# Side-chain chemistry at the interface of a minibinder and a DUF4375 protein

A surface that mixes aromatic and charged residues poses a double problem: a binder must cover the nonpolar rings without stranding polar groups away from water or a partner. The largely helical site considered here, on a DUF4375 domain-containing protein from Paenibacillus, was of this kind. An 84-residue minibinder faced it with two helices and the loop between them.

Target sequence: MLTKIKEEELMYDNIAWICIMPFILKIQGKSMETKFDLYWKLNDGQRGLYMFYSYHNHTKSIFEFFWFAFYFMSEVRSWIGLKNGMSFFNEPEIINIYEELETLIESKYKSVDGTWLKASPSDIEKDKELFVSVNKLYIRYNTQVPHTIKEMNSYIRNHKEEFIEFE

Starting binder: MKLTFDELLQKIEFLETDDAGYPFNFPDFFFPDGSEEGQKRKLDSMLDFLEFRFDRLKEDGTMTPEMEQAYEKIFDEIEAYLRR

Structure prediction before any mutation:
């Protein structure tokens, strides 16, 4: 399954988003079985884009950055998918941020027996140490993401047959 | 009427849209725990976030009556599911 684009779109700064957005929208609102089935039909690069943007689209605030990371780790068990996707694109810097965020969230919310405590988005308003730690990571994340997107764009432009068909 | 987990998730995923017309949603379930207990845990966590977002929208004055009604309805539907 490939995304149909106009030739001019290949050089857009958001080509990585253009390539995956149709699949994110197609999967959205489907049954869990259908969502899993559609995701499995994607190739490794497309899955990496899917995971990256599924999380990144929920990082417009520090509260979302924090809580959706918790949610990916605890409730949907898909945080590893972000790391695997960035490994595919050879993006170790963002993987390090994901791993530090994971360690932080596990230290506060994962019990020694492996069960998860509940996190609220407002927890970082109530716990100054948590806020400081999350904010450091959020600043690093926002600094790093433009570089990661540029690298994914470059990969797509050099491997067009994996992502796109021209109209 | 009794909603399934997937029907509730769909309603939650389309509760609002972002600036580009893309629905604000929770990440979907690429690696689902399909058990009833797993589904209830996920909905309970979503409810916590949705309540936080509801309060923020009211505080910053961006809540419309239509949005408020949609949020209040989905809170009731999630809570009914959790009682099952």
């Amino acid at each position: 399954m490939l995304t149909k684009i106009k030739e001019e779109e290949l050089m857009y700064d958001n080509i990585a988003w253009i390539c995956i957005m149709p699949f994110i929208l197609k999967i959205q609102g489907k049954s869990m079985e259908t969502k899993f089935d559609l995701y499995w039909k994607l190739n490794d690069g497309q899955r990496g884009l899917y995971m990256f943007y599924s999380y990144h689209n929920h990082t417009k605030s520090i509260f979302e950055f924090f809580w959706f990371a918790f949610y990916f780790m605890s409730e949907v068990r898909s945080w590893i998918g972000l790391k695997n996707g960035m490994s595919f694109f050879n993006e170790p810097e963002i993987i390090n941020i994901y791993e530090e965020l994971e360690t932080l969230i596990e230290s506060k919310y994962k019990s020694v027996d492996g069960t998860w405590l509940k996190a609220s988005p407002s927890d970082i308003e109530k716990d100054k140490e948590l806020f400081v730690s999350v904010n450091k990571l959020y600043i690093r994340y926002n600094t790093q993401v433009p570089h990661t997107i540029k690298e994914m764009n470059s990969y797509i432009r050099n491997h067009k047959e994996e992502f796109i068909e021209f109209e | 009427m009794k909603l399934t987990f997937d029907e509730l998730l769909q309603k939650i995923e389309f509760l609002e849209t972002d600036d580009a017309g893309y629905p604000f949603n929770f990440p979907d379930f690429f690696f689902p725990d399909g058990s009833e207990e797993g589904q209830k845990r996920k909905l309970d966590s979503m409810l916590d976030f949705l309540e936080f977002r509801f309060d923020r929208l009211k505080e910053d004055g961006t809540m419309t009556p239509e949005m408020e009604q949609a949020y209040e309805k989905i809170f009731d539907e999630i809570e009914a599911y959790l009682r099952r």

All structures and changes in binding came from computation, not experiment. Each variant carried substitutions in the binder and was compared with the template, the best design up to that point.

## 1. Glu13Tyr

Glu13Tyr, in the first helix, was predicted to be deleterious. The glutamate had formed a salt bridge with target Lys35 and a hydrogen bond to the backbone of target Gly29. Tyrosine lay against target Gln28 and Gly29 but made neither bond, suggesting that bulk could not replace the carboxylate.

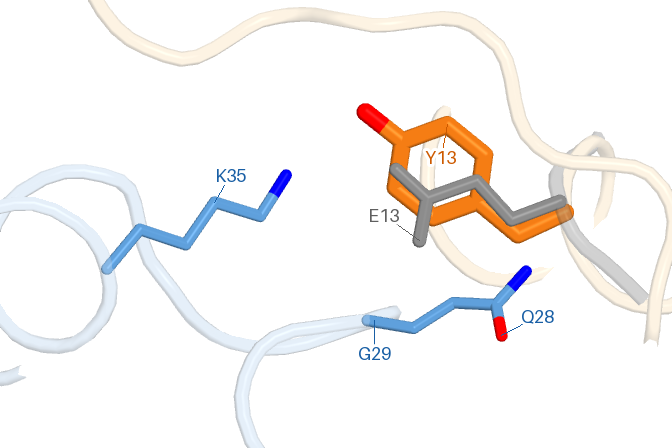
Glu13Tyr near target Gln28, Gly29 and Lys35, with the old side chain in gray, the new in orange and target residues in blue. Throughout, dashed lines are the polar contacts of just the one model drawn; some don't hold up in repeat predictions, and the text doesn't count them.

## 2. Phe24Asn

The loop substitution Phe24Asn was predicted to be neutral. Phenylalanine had rested against target His58 and Phe68, whereas asparagine only grazed His58. This aromatic contact appeared dispensable, and the template was unchanged.

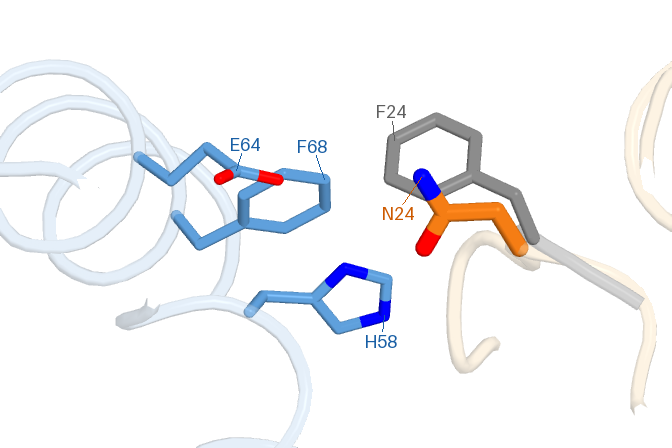
Phe24Asn with target His58, Glu64 and Phe68.

## 3. Tyr22Lys

For Tyr22Lys, also in the loop, the predicted effect was negligible. Lysine gave up the tyrosine's contact with target Trp17 and found no lasting partner. Binder Pro23 now met Trp17, perhaps compensating. Tyrosine was retained.

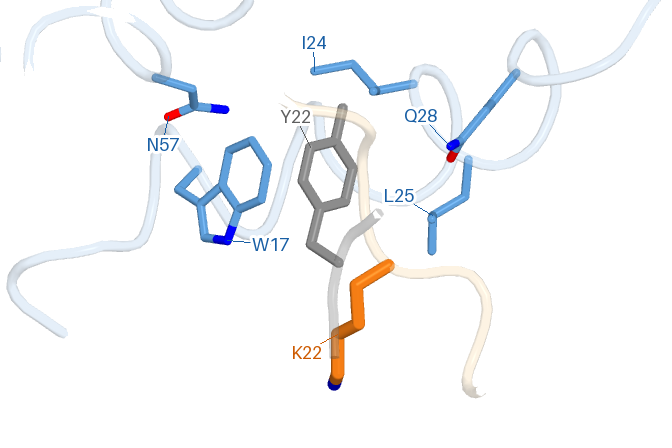
Tyr22Lys with target Trp17, Ile24, Leu25, Gln28 and Asn57.

## 4. Phe29Val

Phe29Val gave a better predicted binder and became the template. The loop phenylalanine had only brushed target Met32. Valine nestled against target Tyr39 and Tyr50, and its backbone hydrogen-bonded to target Trp40, while binder Asn25 gained hydrogen bonds to target Lys35 and Tyr50. The compact, branched side chain probably let the loop seat more closely.

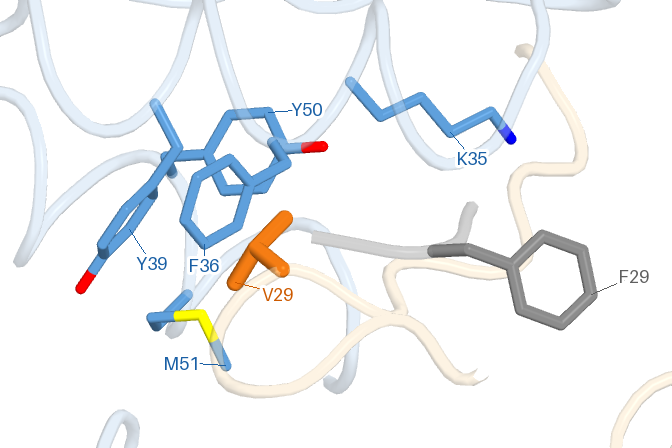
Phe29Val with target Lys35, Phe36, Tyr39, Tyr50 and Met51, the old binder superposed on the new pose.

## 5. Asn25Ser

Asn25Ser left predicted binding essentially unchanged and was not adopted. Serine preserved the loop's hydrogen bond to target Lys35 and its backbone bond to target His58, but lost the bond to target Tyr50. A shorter polar group seemed sufficient.

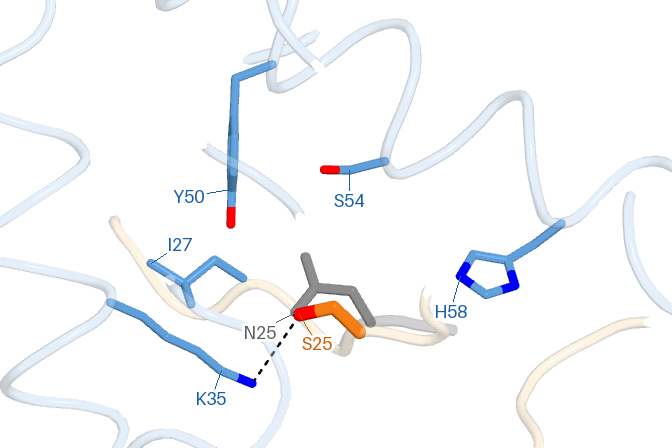
Asn25Ser with target Ile27, Lys35, Tyr50, Ser54 and His58.

## 6. Phe14Tyr and Lys42Glu

Together, Phe14Tyr in the first helix and Lys42Glu in the second had a negative predicted effect. Either ring at position 14 touched target Gln28. Glutamate replaced the lysine's marginal contacts with packing and a hydrogen bond to target Tyr71, but binder Phe26 lost target Trp67 and binder Pro32 lost target Phe36. A carboxylate near target Glu75 may have been unfavorable, although neither substitution was isolated.

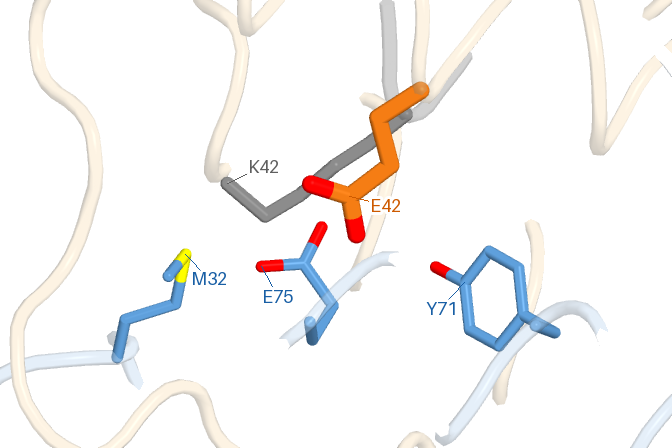
Lys42Glu with target Met32, Tyr71 and Glu75.

## 7. Phe52Met

Phe52Met, in the second helix, produced a poorer predicted binder. The ring had spanned target Phe63, Pro121 and Ser122, whereas methionine reached only Pro121. A narrow, flexible chain presumably covered this patch less well than a flat ring.

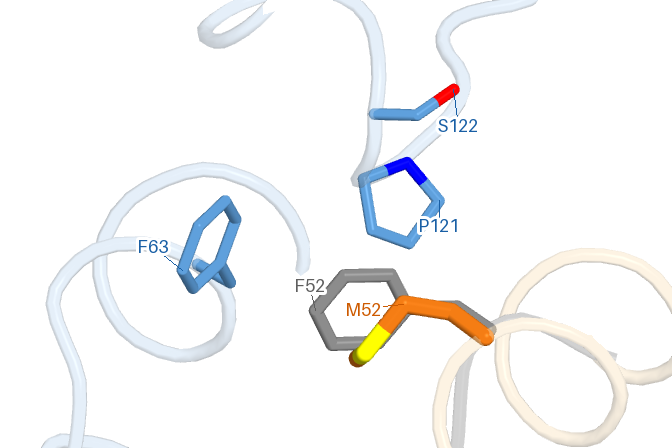
Phe52Met with target Phe63, Pro121 and Ser122.

## 8. Asp6Val and Lys42Glu

Asp6Val combined with Lys42Glu was predicted to be strongly deleterious. Valine, in the first helix, kept the aspartate's contact with target Ser31, but neighboring binder Phe5 and Leu9 both lost target Met32. Glu42 again hydrogen-bonded to target Tyr71. Its presence in both unfavorable pairs cast suspicion on it, though a loosened first helix could also have contributed.

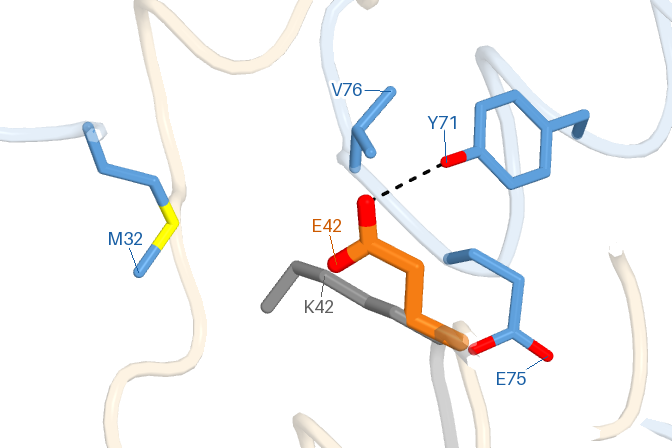
Lys42Glu with target Met32, Tyr71, Glu75 and Val76.

## 9. Asp18Trp

The predicted effect of Asp18Trp was neutral, so aspartate stayed. The loop lost a salt bridge to target Lys60, and tryptophan made no persistent contact. Either the bridge contributed little, or gains elsewhere, including a backbone hydrogen bond from binder Phe24 to target Gln28, offset it.

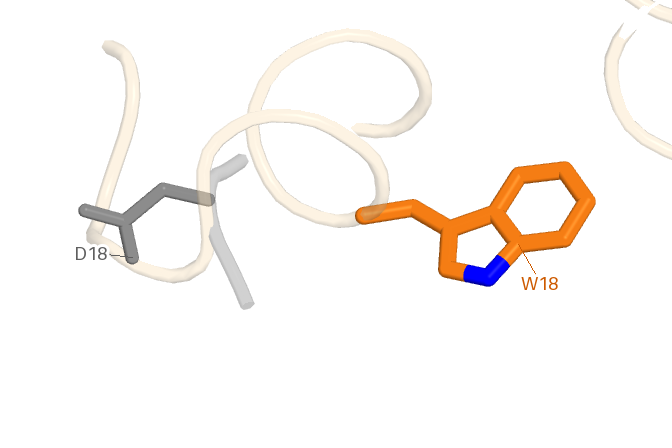
Asp18Trp, with the old binder superposed on the new pose and no target residue near enough to draw.

## 10. Val29Arg and Met46Phe

The variant carrying Val29Arg and Met46Phe was a far poorer predicted binder. Arginine abandoned the valine's contacts with target Tyr39, Tyr50 and Trp40, and merely skimmed target Arg77. In the second helix, phenylalanine engaged target Trp67, Phe68 and Tyr71, where methionine had made little contact, but the binder as a whole shifted. A long cation probably suited the valine's niche badly, although the added ring could also have displaced the binder.

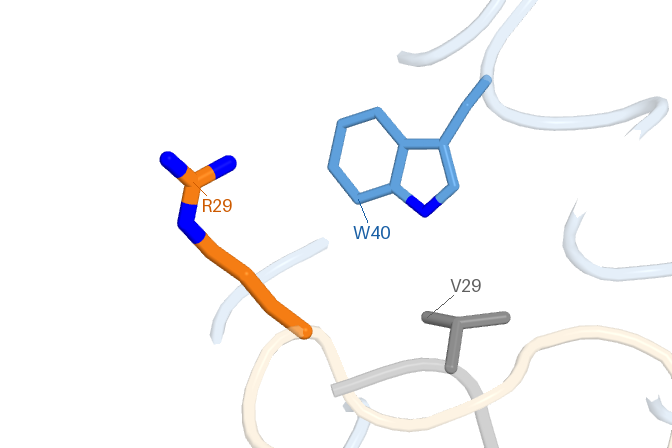
Val29Arg with target Trp40, the old binder superposed on the new pose.

## 11. Asp28Ser and Lys42Gln

Asp28Ser with Lys42Gln was predicted to be beneficial, and both entered the template. Loop residue 28 exchanged target Met32 for Phe36, which binder Phe31 also reached. Glutamine, like lysine, made only glancing contact with target Tyr71 and Glu75, while binder Met46 settled against Tyr71. Removing a charge beside nonpolar residues may have lowered the cost of shedding water, but the contributions could not be separated.

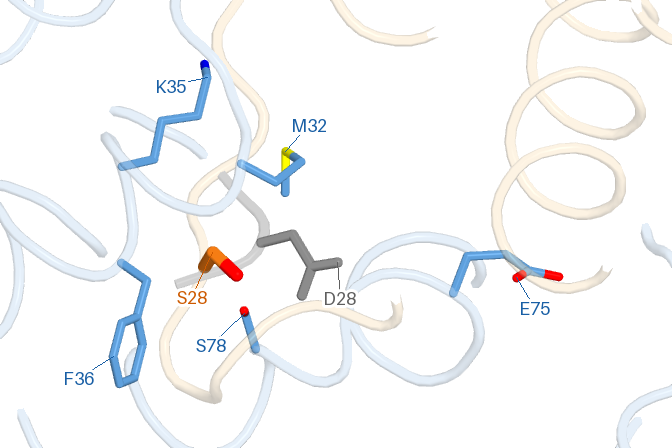
Asp28Ser with target Met32, Lys35, Phe36, Glu75 and Ser78.

## 12. Asp6Glu

Asp6Glu had a negative predicted effect. Both acids touched target Ser31, and the only loss was distant, between binder Tyr22 and target Trp17. The contacts offered no clear explanation.

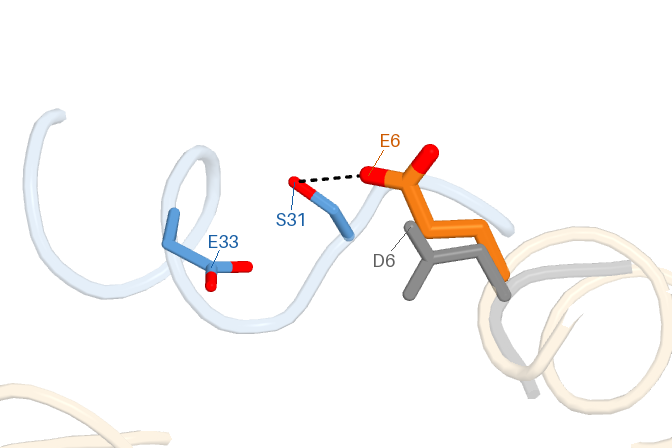
Asp6Glu with target Ser31 and Glu33.

## 13. Asn25His and Phe52Ser

Pairing Asn25His with Phe52Ser was predicted to be deleterious. Histidine kept a hydrogen bond to target Ser54 and made contact with target Ile27 and the His58 side of the site through a backbone bond, but lost the bonds to target Lys35 and Tyr50. Serine, like methionine earlier, retained only target Pro121. Losing the ring could have sufficed, leaving the histidine's effect uncertain.

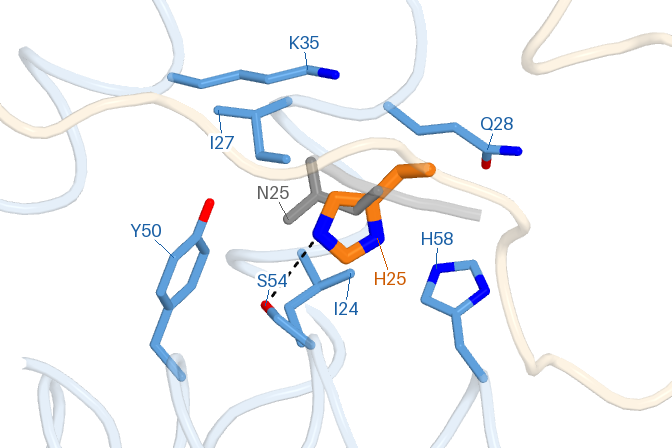
Asn25His with target Ile24, Ile27, Gln28, Lys35, Tyr50, Ser54 and His58.

## 14. Asp33Asn

Asp33Asn yielded a poorer predicted binder. Neither loop residue contacted the target consistently, but binder Phe31 moved from target Phe36 to Arg77. The aspartate may have acted indirectly, by shaping the loop.

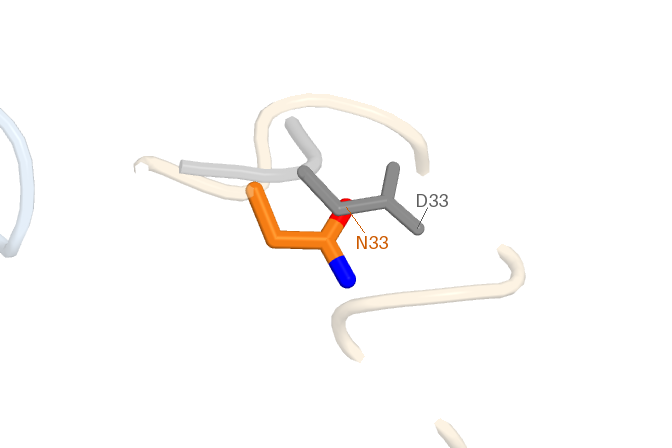
Asp33Asn, with no target residue near enough to draw.

## 15. Tyr22Asp and Phe52Met

For Tyr22Asp with Phe52Met, the predicted effect was negative. Aspartate lost the tyrosine's contacts with target Trp17 and Asn57, and methionine again missed target Phe63 and Ser122. Because Phe52Met alone had been unfavorable in an earlier template, no separate penalty could be assigned to Tyr22Asp.

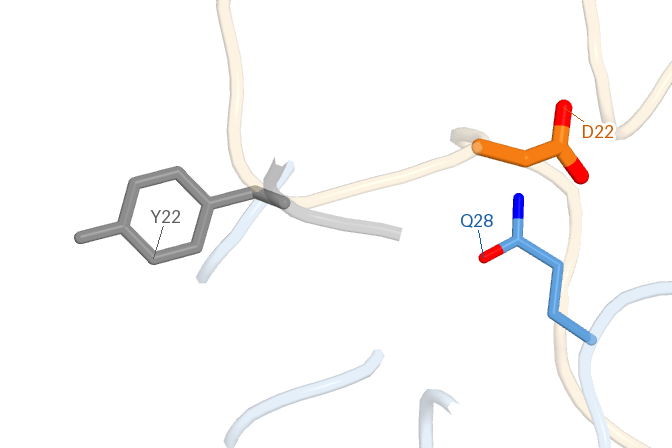
Tyr22Asp with target Gln28, the old binder superposed on the new pose.

## 16. Phe52Trp

Phe52Trp was predicted to be beneficial and was carried forward. Tryptophan met the same target residues as phenylalanine, Phe63, Pro121 and Ser122, and adjacent binder Arg53 gained a salt bridge to target Glu64. The broader ring probably covered the patch more fully, consistent with the results for methionine and serine.

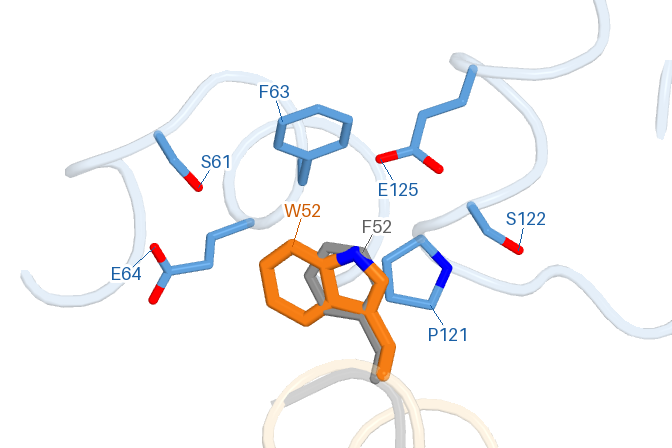
Phe52Trp with target Ser61, Phe63, Glu64, Pro121, Ser122 and Glu125.

## 17. Phe24Tyr

With Phe24Tyr, the predicted effect was negative. Tyrosine kept target His58 but lost target Phe68, and binder Asn25 lost its hydrogen bond to target Lys35. Since asparagine had also forfeited Phe68 without penalty, the likelier cause was that the extra hydroxyl disturbed the loop.

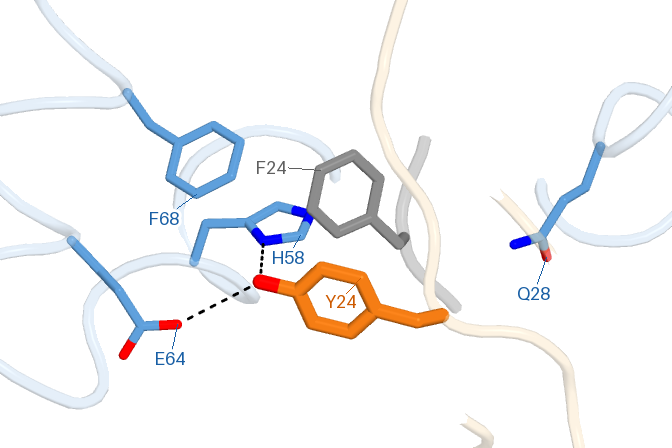
Phe24Tyr with target Gln28, His58, Glu64 and Phe68.

## The final design and the requirements of the site

The best design combined Asp28Ser, Phe29Val, Lys42Gln and Phe52Trp. It was a far better predicted binder than the starting sequence, and its interface was modelled with confidence.

Final binder: MKLTFDELLQKIEFLETDDAGYPFNFPSVFFPDGSEEGQKRQLDSMLDFLEWRFDRLKEDGTMTPEMEQAYEKIFDEIEAYLRR

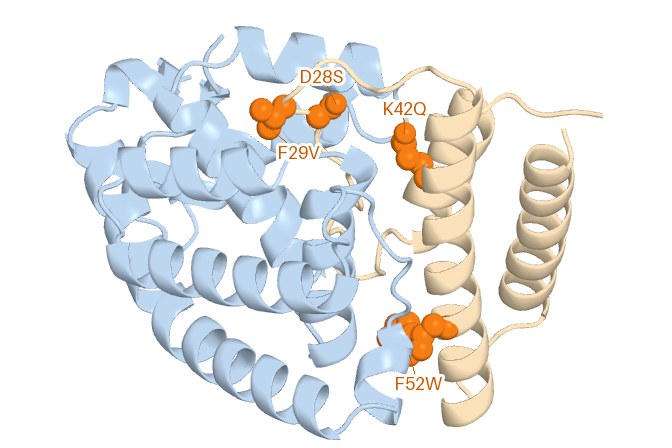
The final complex, with the target in pale blue, the binder in pale orange and side chains that differ from the start as orange spheres.

The predictions favored a compact nonpolar residue at binder position 29, which in the final model lay against target Tyr39, Met51 and Ser78, and a broad aromatic ring at 52, over target Phe63, Pro121 and Ser122. They also favored an acid at 13, facing target Lys35, and the uncharged polar pair Ser28 and Gln42. Asparagine or serine served at 25, and aspartate was preferred at 6 and 33 for less evident reasons.

Binder Phe26 and Phe49 covered target Trp67 and Phe68, and binder Pro27 lay against target Tyr50 and Phe72. Along the second helix, binder Arg41, Arg53 and Arg56 paired with target Glu75, Glu64 and Glu125, respectively, and binder Asp44 and Asp48 with target Lys118. These positions were never varied, so their importance was inferred from structure alone.

Positions 18, 22 and 24 each tolerated a substantial change, although tyrosine at 24 was disfavored. The predictions also argued against small or flexible residues at 52, phenylalanine at 29 and, on the weaker evidence of paired substitutions, arginine at 29 and glutamate at 42.